# Fitting a nanobody to a Bacteroidota redoxin

The starting design is a 119-residue nanobody modelled against a helix and neighbouring loops of its target, a redoxin from Bacteroidota. Every structure and binding effect here is computed, not measured.

Target: MIKNVRSIFILLLATSVFSVSYRGKDSHIEGISIGDIAPSFTLQENGQEVNLKELQGKMVLLSFWAGYDATSRLRNATVCHAVRNRANRIKIVSVSFDDYQSVFEEIIKTDRISSEENCYVDRFDRTSELYKAYQLERGFRNYLLNERGEIMAKDVTPAQLQAYLN

Starting binder: EVQLLESGGGLVQPGGSLRLSCAASGRTLSDFITAWFRQAPGKERELVSEISSSGKTYYADSVKGRFTISRDNSKNTLYLQMNSLKPEDTAVYYCNALSVRGLDFEKYWGQGTLVTVSS

Backbone model:
Amino acid sequence: MIKNVRSIFILLLATSVFSVSYRGKDSHIEGISIGDIAPSFTLQENGQEVNLKELQGKMVLLSFWAGYDATSRLRNATVCHAVRNRANRIKIVSVSFDDYQSVFEEIIKTDRISSEENCYVDRFDRTSELYKAYQLERGFRNYLLNERGEIMAKDVTPAQLQAYLN
Amino acid sequence: EVQLLESGGGLVQPGGSLRLSCAASGRTLSDFITAWFRQAPGKERELVSEISSSGKTYYADSVKGRFTISRDNSKNTLYLQMNSLKPEDTAVYYCNALSVRGLDFEKYWGQGTLVTVSS
Repeated sequence: MIKNVRSIFILLLATSVFSVSYRGKDSHIEGISIGDIAPSFTLQENGQEVNLKELQGKMVLLSFWAGYDATSRLRNATVCHAVRNRANRIKIVSVSFDDYQSVFEEIIKTDRISSEENCYVDRFDRTSELYKAYQLERGFRNYLLNERGEIMAKDVTPAQLQAYLN
Repeated sequence: EVQLLESGGGLVQPGGSLRLSCAASGRTLSDFITAWFRQAPGKERELVSEISSSGKTYYADSVKGRFTISRDNSKNTLYLQMNSLKPEDTAVYYCNALSVRGLDFEKYWGQGTLVTVSS
């Protein structure tokens, strides 16, 4: 029971002893809200299997798109390019939901989205658990994850992303 | 624009073979990414195999080594040779053609042909 918020803040000088863990309501469960742990999944990239949890330790830009959706395709290209020279700070996870493998392959070539050290690119079917977990039937979007895999922001622009990295 | 008509479905025993055909009219299939999709009862439609306008092929892992996609441009017809059929291959199979012009995606679907693999 916290009746006196002011008393708790004053006790911060002495509160290393009185610390009661009130943080971490249920915001550390998996989900797609700000503060949630982003739902995990495994990518296949150049024969390499990478789970999203393995990218913890750096910020992650998680971008969902499809070539048939001009807005999300453009957003994916621009946010990925905005941070490509920041590999020491941020990882890129770019996931297409195009129905055709050859469409996906042509777009990543045309848009110059490559599987480099900080960039992981893969295609999933719209029947996948990933598609359902991020509720992508409601629209494609991006997420910015902190170093612990928690969602910091949604639908970030290139400018906002640069601000987070400065 | 392009009309697609599938044929060749039917009932077959496990281990058997079928060849699906998809005749196209209106436009030349070589201008498209062409593909076979399937939809099993109670499941979503999934990509089985595709062949690009340049002839590059793709197969879903579940059918790789058993199915072969091909296109006969002189007959404007897409084929799917299905060998070593399994009960899990039971589905309605759809022919599909995709035209990509810049950011425009135009999809054309056939009516579907039922394949049943059952003892």

Numbering is sequential along each chain, not an antibody scheme. Binder Ile33, Ala35, Phe37, Glu50, Asn96, Leu98 and Lys107 surround target Tyr100. Nearby, binder Lys56 and Lys107 form salt bridges with target Glu105 and Asp99, respectively.

All replacements are in the binder. Each mutant is compared with the baseline, the best design so far.

## Ser52→Asp, Leu103→His, Phe105→Leu

Ser52 in CDR2 grazes target Ser102. In CDR3, Leu103 rests against target Arg73, and Phe105 against target Gly67 and Val103. How does binding shift, if at all?

Result: Sharply downward, by prediction. No reliable pose emerges, so the contacts cannot single out a cause.

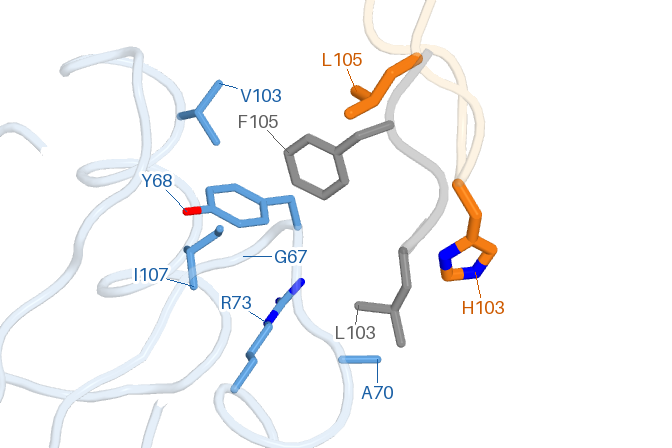
Phe105→Leu and Leu103→His near target Gly67, Arg73 and Val103, with old side chains gray, new ones orange and target residues blue. Throughout, dashed lines are the polar contacts of just the one model drawn; the discussion ignores those that don't recur across predictions.

## Lys107→Leu

Lys107 in CDR3 pairs with target Asp99 and lies against target Tyr100. Is leucine worth trying?

Result: Probably not; binding is predicted to fall steeply. The mutant has no dependable placement. A long polar side chain may suit this acidic edge better than a hydrocarbon.

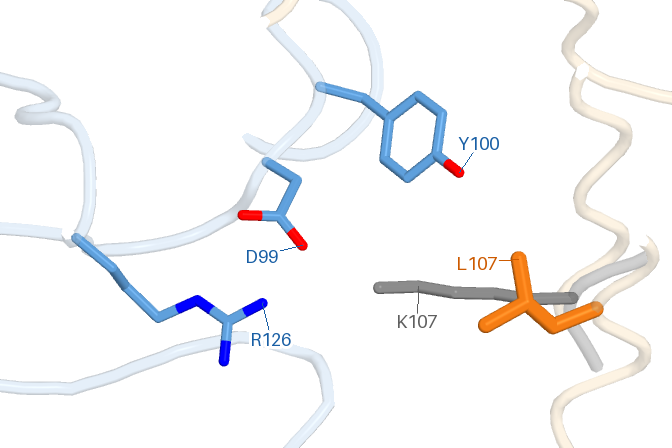
Lys107→Leu laid onto the earlier pose, near target Asp99 and Tyr100.

## Tyr58→Trp

Tyr58 in CDR2 leans on target Gln101. Can you order tryptophan without worrying about losing binding?

Result: Yes, predicted binding holds about steady. Tryptophan keeps the contact and adds a hydrogen bond to target Gln101, while binder Phe105 leaves target Gly67. These changes may cancel, and the baseline keeps tyrosine.

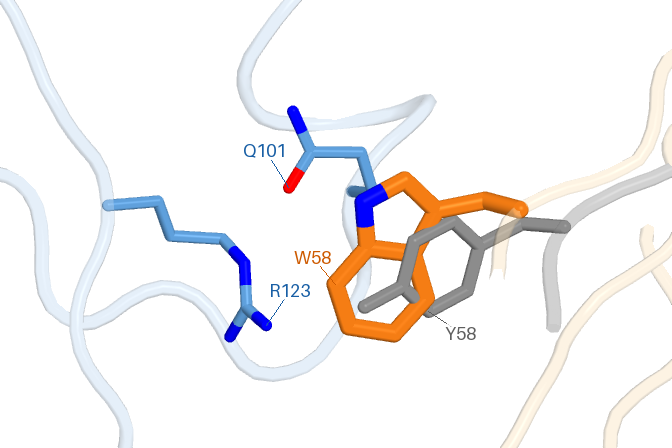
Tyr58→Trp with target Gln101 and Arg123.

## Ile33→Leu, Glu50→Leu, Leu98→Trp

These positions, one per CDR, all touch target Tyr100. Glu50 also hydrogen-bonds to target Gln101 and Ser102. What is the expected effect?

Result: Binding is expected to diminish greatly. No convincing pose is found. Lost hydrogen bonds and crowding by tryptophan are both possible causes.

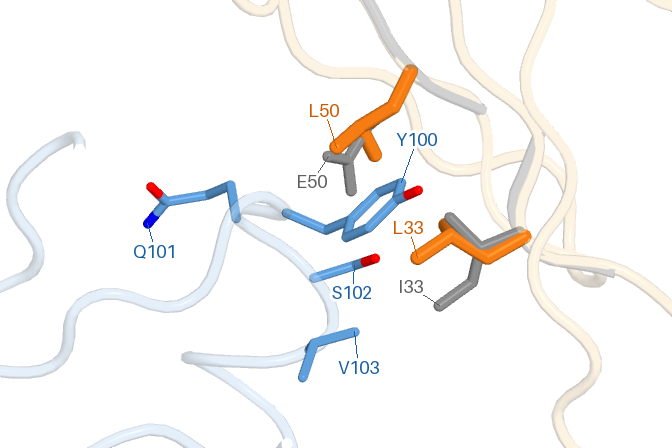
Glu50→Leu and Ile33→Leu laid onto the earlier pose, beside target Tyr100 through Val103.

## Glu50→Leu

Glu50 hydrogen-bonds to the backbone of target Gln101 and Ser102, and to that serine's side chain. Is leucine alone an upgrade?

Result: No, a large predicted downgrade, with no trustworthy pose. The carboxylate probably caps the start of the target helix, accepting hydrogen bonds as leucine cannot.

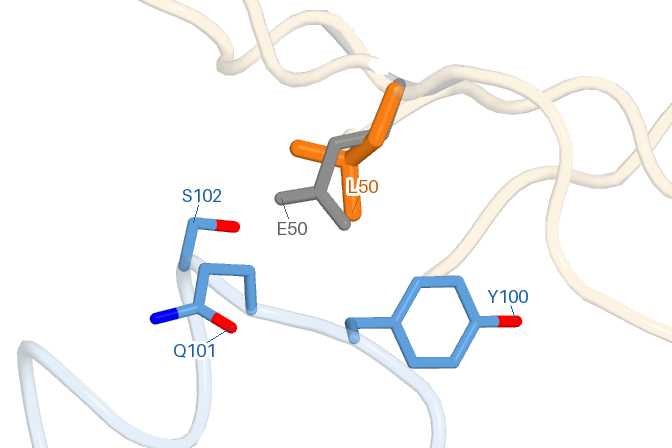
Glu50→Leu laid onto the earlier pose, beside target Tyr100, Gln101 and Ser102.

## Ile33→Trp, Asn96→Asp, Leu98→Phe

All three residues contact target Tyr100, and Asn96 in CDR3 also hydrogen-bonds to it. Which way, if either, does binding move?

Result: Far downward in the prediction, leaving the pose uncertain. Two larger rings may overfill the space around the tyrosine, or the added charge may be unwelcome.

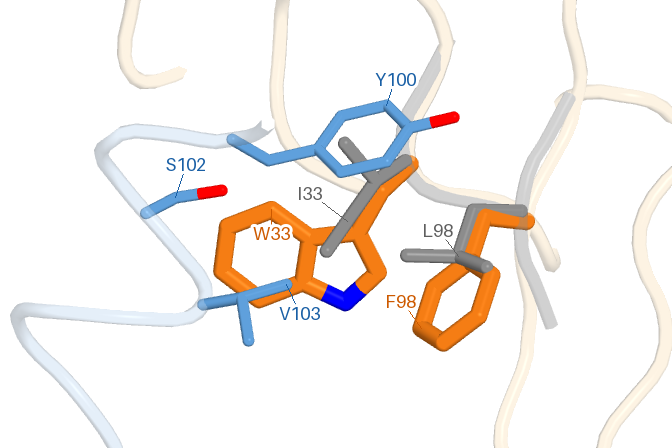
Ile33→Trp and Leu98→Phe laid onto the earlier pose, near target Tyr100 and Val103.

## Val100→Ile

Binder Val100 in CDR3 only brushes target Val103. Is one more carbon worth it?

Result: Probably, yes. A large gain in binding is predicted, and this mutant becomes the baseline. Isoleucine reaches target Val103 and Ile107, plausibly covering the helix's hydrophobic face more fully.

Elsewhere, binder Ile33 gains contact with target Val103 and Glu106, and binder Ser53 hydrogen-bonds to that glutamate. Binder Phe37 and Lys107 let go of target Asp99, and the lysine also leaves target Tyr100, so those particular contacts seem dispensable here.

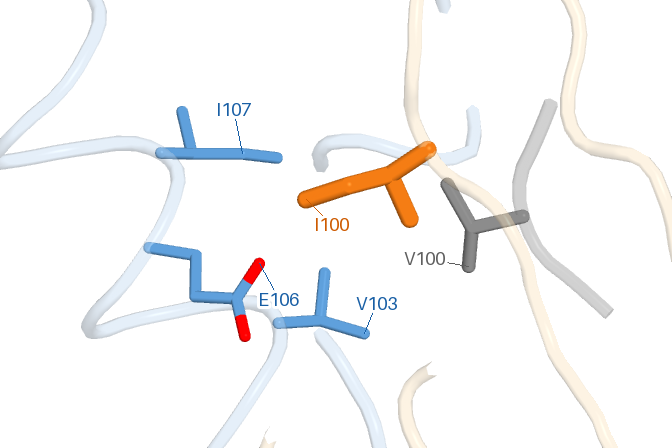
Val100→Ile with target Val103, Glu106 and Ile107.

## Glu50→Leu alongside Ile100

Binder Glu50 still touches target Tyr100 and hydrogen-bonds to target Gln101 and Ser102. Can you order leucine on this baseline without losing binding?

Result: No, predicted binding drops heavily, again without a reliable pose. Better packing elsewhere apparently cannot replace these hydrogen bonds.

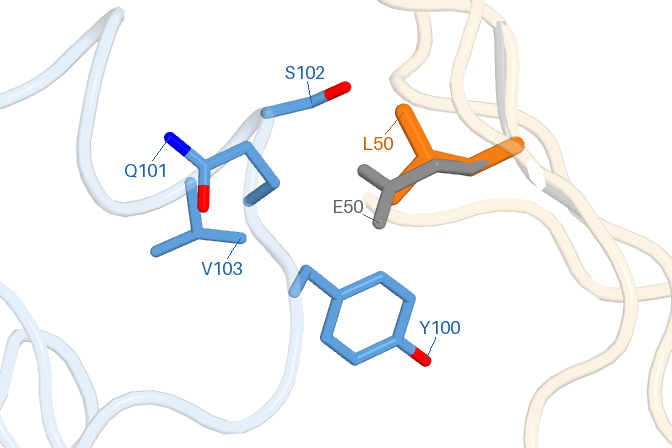
Glu50→Leu laid onto the earlier pose, near target Tyr100 through Val103.

## Ile33→Val, Phe105→Tyr

Ile33 in CDR1 now meets target Ser102, Val103 and Glu106, while Phe105 meets target Gly67, Tyr68 and Val103. What effect should you expect?

Result: The pair is expected to enhance binding, and both replacements carry forward. Val33 keeps target Val103, Tyr105 keeps target Gly67 and Tyr68, and binder Lys107 regains target Tyr100. Both new residues touch less of the target, so the contacts do not readily explain the gain.

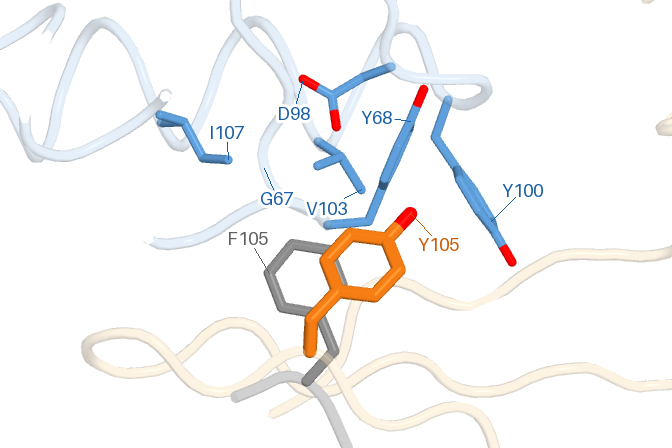
Phe105→Tyr with target Gly67, Tyr68 and Val103.

## Ser53→Glu, Tyr105→Gly

Ser53 in CDR2 hydrogen-bonds to target Glu106, and Tyr105 covers target Gly67 and Tyr68. Is this pair an upgrade?

Result: No, a large computed downgrade. Neither new residue holds a steady contact, and the binder shifts, bringing its Glu46 near the like-charged target Asp125. Repulsion from target Glu106 and loss of the ring could each contribute.

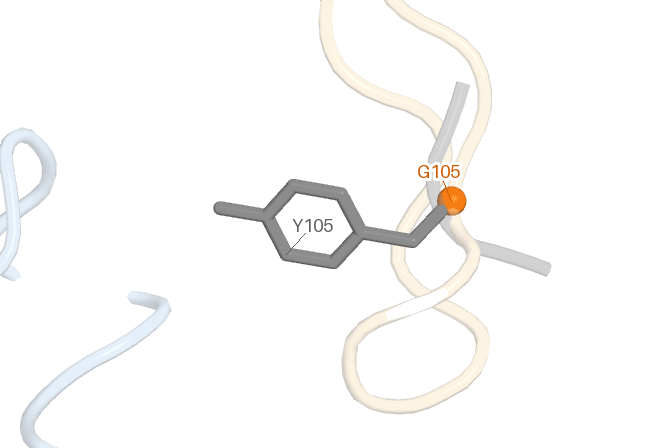
Tyr105→Gly, with the old binder laid onto the new pose and no target residue close enough to draw.

## Tyr58→Asp, Tyr105→Asp, Lys107→Asn

Tyr58 now lies along target Gln101, Ser102 and Glu105, hydrogen-bonding to the last. Tyr105 touches target Gly67 and Tyr68, and Lys107 touches target Tyr100. How does binding respond?

Result: It is predicted to shift far downward, with no credible pose. Trading two rings for carboxylates probably sacrifices packing and repels this acidic surface, though the three effects are not separated.

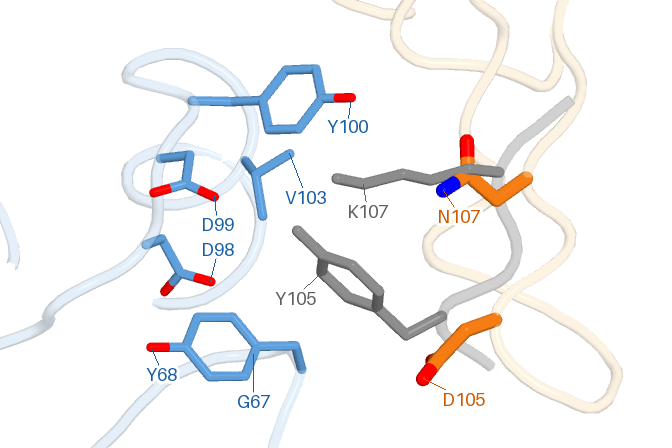
Tyr105→Asp and Lys107→Asn laid onto the earlier pose, near target Tyr68, Asp98, Asp99 and Tyr100.

## Ser53→Lys, Leu103→Met, Lys107→Glu

Ser53 hydrogen-bonds to target Glu106, Leu103 touches target Arg73, and Lys107 touches target Tyr100. Worth making?

Result: Probably not; binding is predicted to fall. Yet Lys53 forms a salt bridge with target Glu106, Met103 reaches target Ala70, Arg73 and Leu74, and Glu107 hydrogen-bonds to target Tyr100. Placing an acid near target Asp99 may outweigh these contacts.

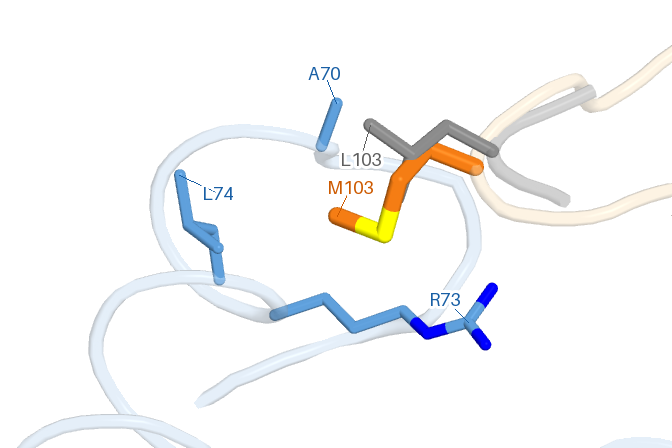
Leu103→Met with target Ala70, Arg73 and Leu74.

## Ser53→Ala, Tyr58→Asn, Leu103→Lys

Ser53 and Tyr58 hydrogen-bond to target Glu106 and Glu105, respectively, while Leu103 sits against target Arg73. Is this mutant safe to order?

Result: No, modelled binding drops sharply, and the pose is unresolved. Possible causes include the loss of two hydroxyls and a ring, or a positive charge beside the target arginine.

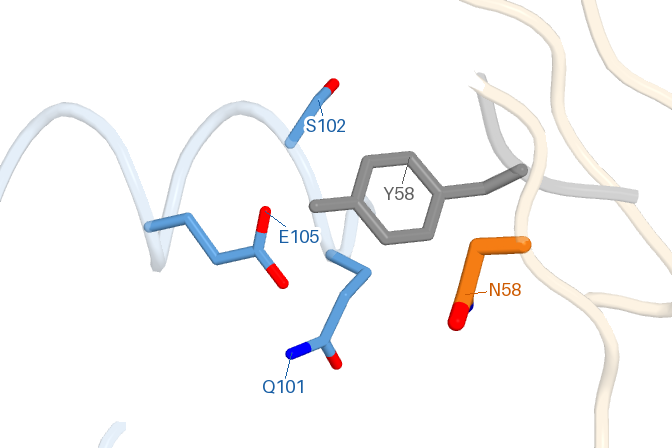
Tyr58→Asn with target Gln101, Ser102 and Glu105.

## Ser52→Leu

Ser52 makes only glancing contact with target Ser102 and Glu106. In short, what should leucine do?

Result: It is expected to diminish binding greatly. Leucine presses against target Ser102, but the pose shifts. Binder Ser53 loses its hydrogen bonds to target Glu106, binder Val33 leaves target Val103, and binder Glu46 approaches target Asp125. There seems to be little room here.

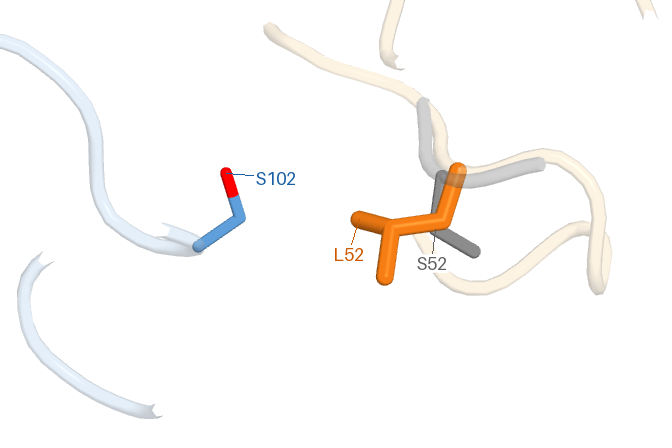
Ser52→Leu beside target Ser102, with the old binder laid onto the new pose.

## Ser53→Lys, Tyr58→Arg, Leu98→Val

Ser53 hydrogen-bonds to target Glu106 and Tyr58 to target Glu105, while Leu98 contacts target Tyr100 and Val103. Is the combination an upgrade?

Result: Yes, a predicted upgrade, and all three enter the baseline. Lys53 and Arg58 form salt bridges with target Glu106 and Glu105, respectively. Val98 keeps target Val103, and binder Val33 gains a backbone hydrogen bond to target Tyr100, though some contacts elsewhere are lost. Complementary charge is a likely reason, but no single replacement can claim the credit.

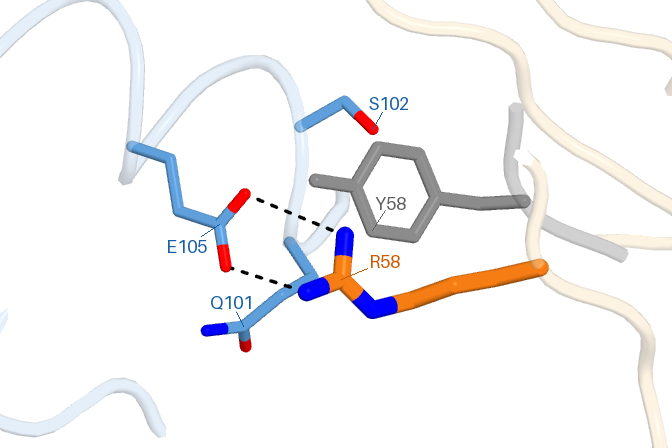
Tyr58→Arg with target Gln101, Ser102 and Glu105.

## Glu50→His, Arg58→His, Asn96→Lys

Glu50 hydrogen-bonds to target Ser102, Arg58 pairs with target Glu105, and Asn96 hydrogen-bonds to target Tyr100. Does binding shift?

Result: It shifts far downward, as computed. Both histidines hydrogen-bond to target Ser102, but the bond to its backbone disappears, as do the salt bridges from binder positions 58 and 107. Lys96 scarcely reaches target Tyr100. Together, these lost polar contacts may explain the fall.

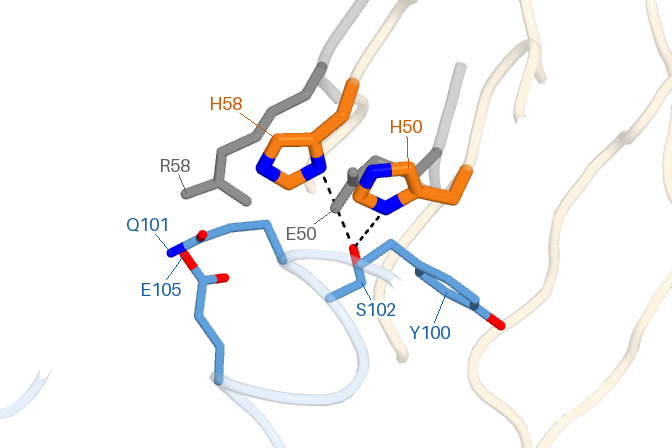
Glu50→His and Arg58→His with target Tyr100, Gln101, Ser102 and Glu105.

## Asn96→Asp, Tyr105→Arg

Asn96 both touches and hydrogen-bonds to target Tyr100, while Tyr105 lies over target Gly67 and Tyr68. Are these replacements worthwhile?

Result: Probably not; a large fall in binding is predicted. Asp96 keeps the hydrogen bond but not the packing, and Arg105 keeps both loop contacts. The pose shifts, and binder Val33 loses its backbone bond to target Tyr100. Partly burying either new charge could be costly.

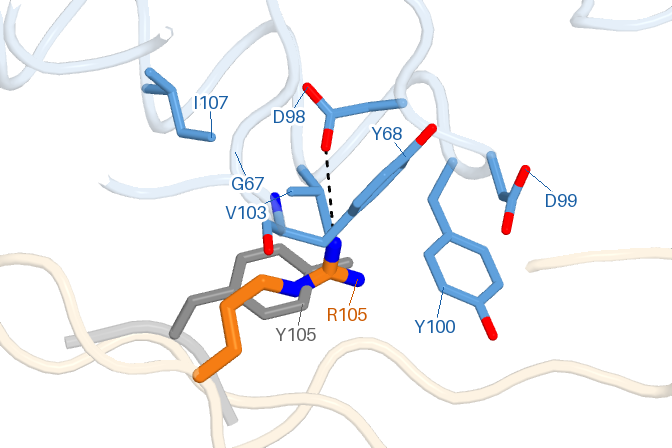
Tyr105→Arg with target Gly67, Tyr68, Asp98 and Tyr100.

## What this target wants from a binder

The best design carries Ile33→Val, Ser53→Lys, Tyr58→Arg, Leu98→Val, Val100→Ile and Phe105→Tyr. It is predicted to bind far better than the start, with a confidently modelled interface.

Final binder: EVQLLESGGGLVQPGGSLRLSCAASGRTLSDFVTAWFRQAPGKERELVSEISKSGKTRYADSVKGRFTISRDNSKNTLYLQMNSLKPEDTAVYYCNAVSIRGLDYEKYWGQGTLVTVSS

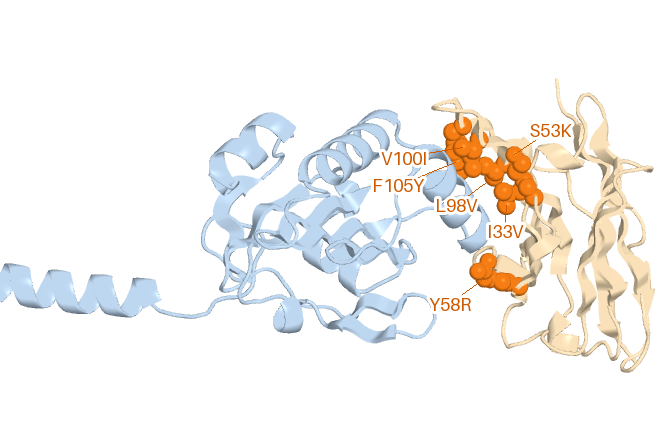
The final complex, with the target pale blue, the binder pale orange and side chains that differ from the start as orange spheres.

The predictions favor a pocket for target Tyr100, lined by binder Val33, Ala35, Phe37 and Leu47, with neutral Asn96 supplying a hydrogen bond. Along the target helix, they favor binder Glu50 as a hydrogen-bond acceptor at its start and binder Ile100 against its hydrophobic face. Positive side chains at binder positions 53, 56 and 58 meet target Glu105 and Glu106. An aromatic ring at binder position 105 covers target Gly67 and Tyr68, while binder Lys107 pairs with target Asp99.

The predictions argue most directly against leucine at binder positions 50, 52 and 107. On evidence from combined replacements only, they also discourage large rings at 33 and 98, charge at 96, loss of the ring at 105, and new acids facing this already acidic surface.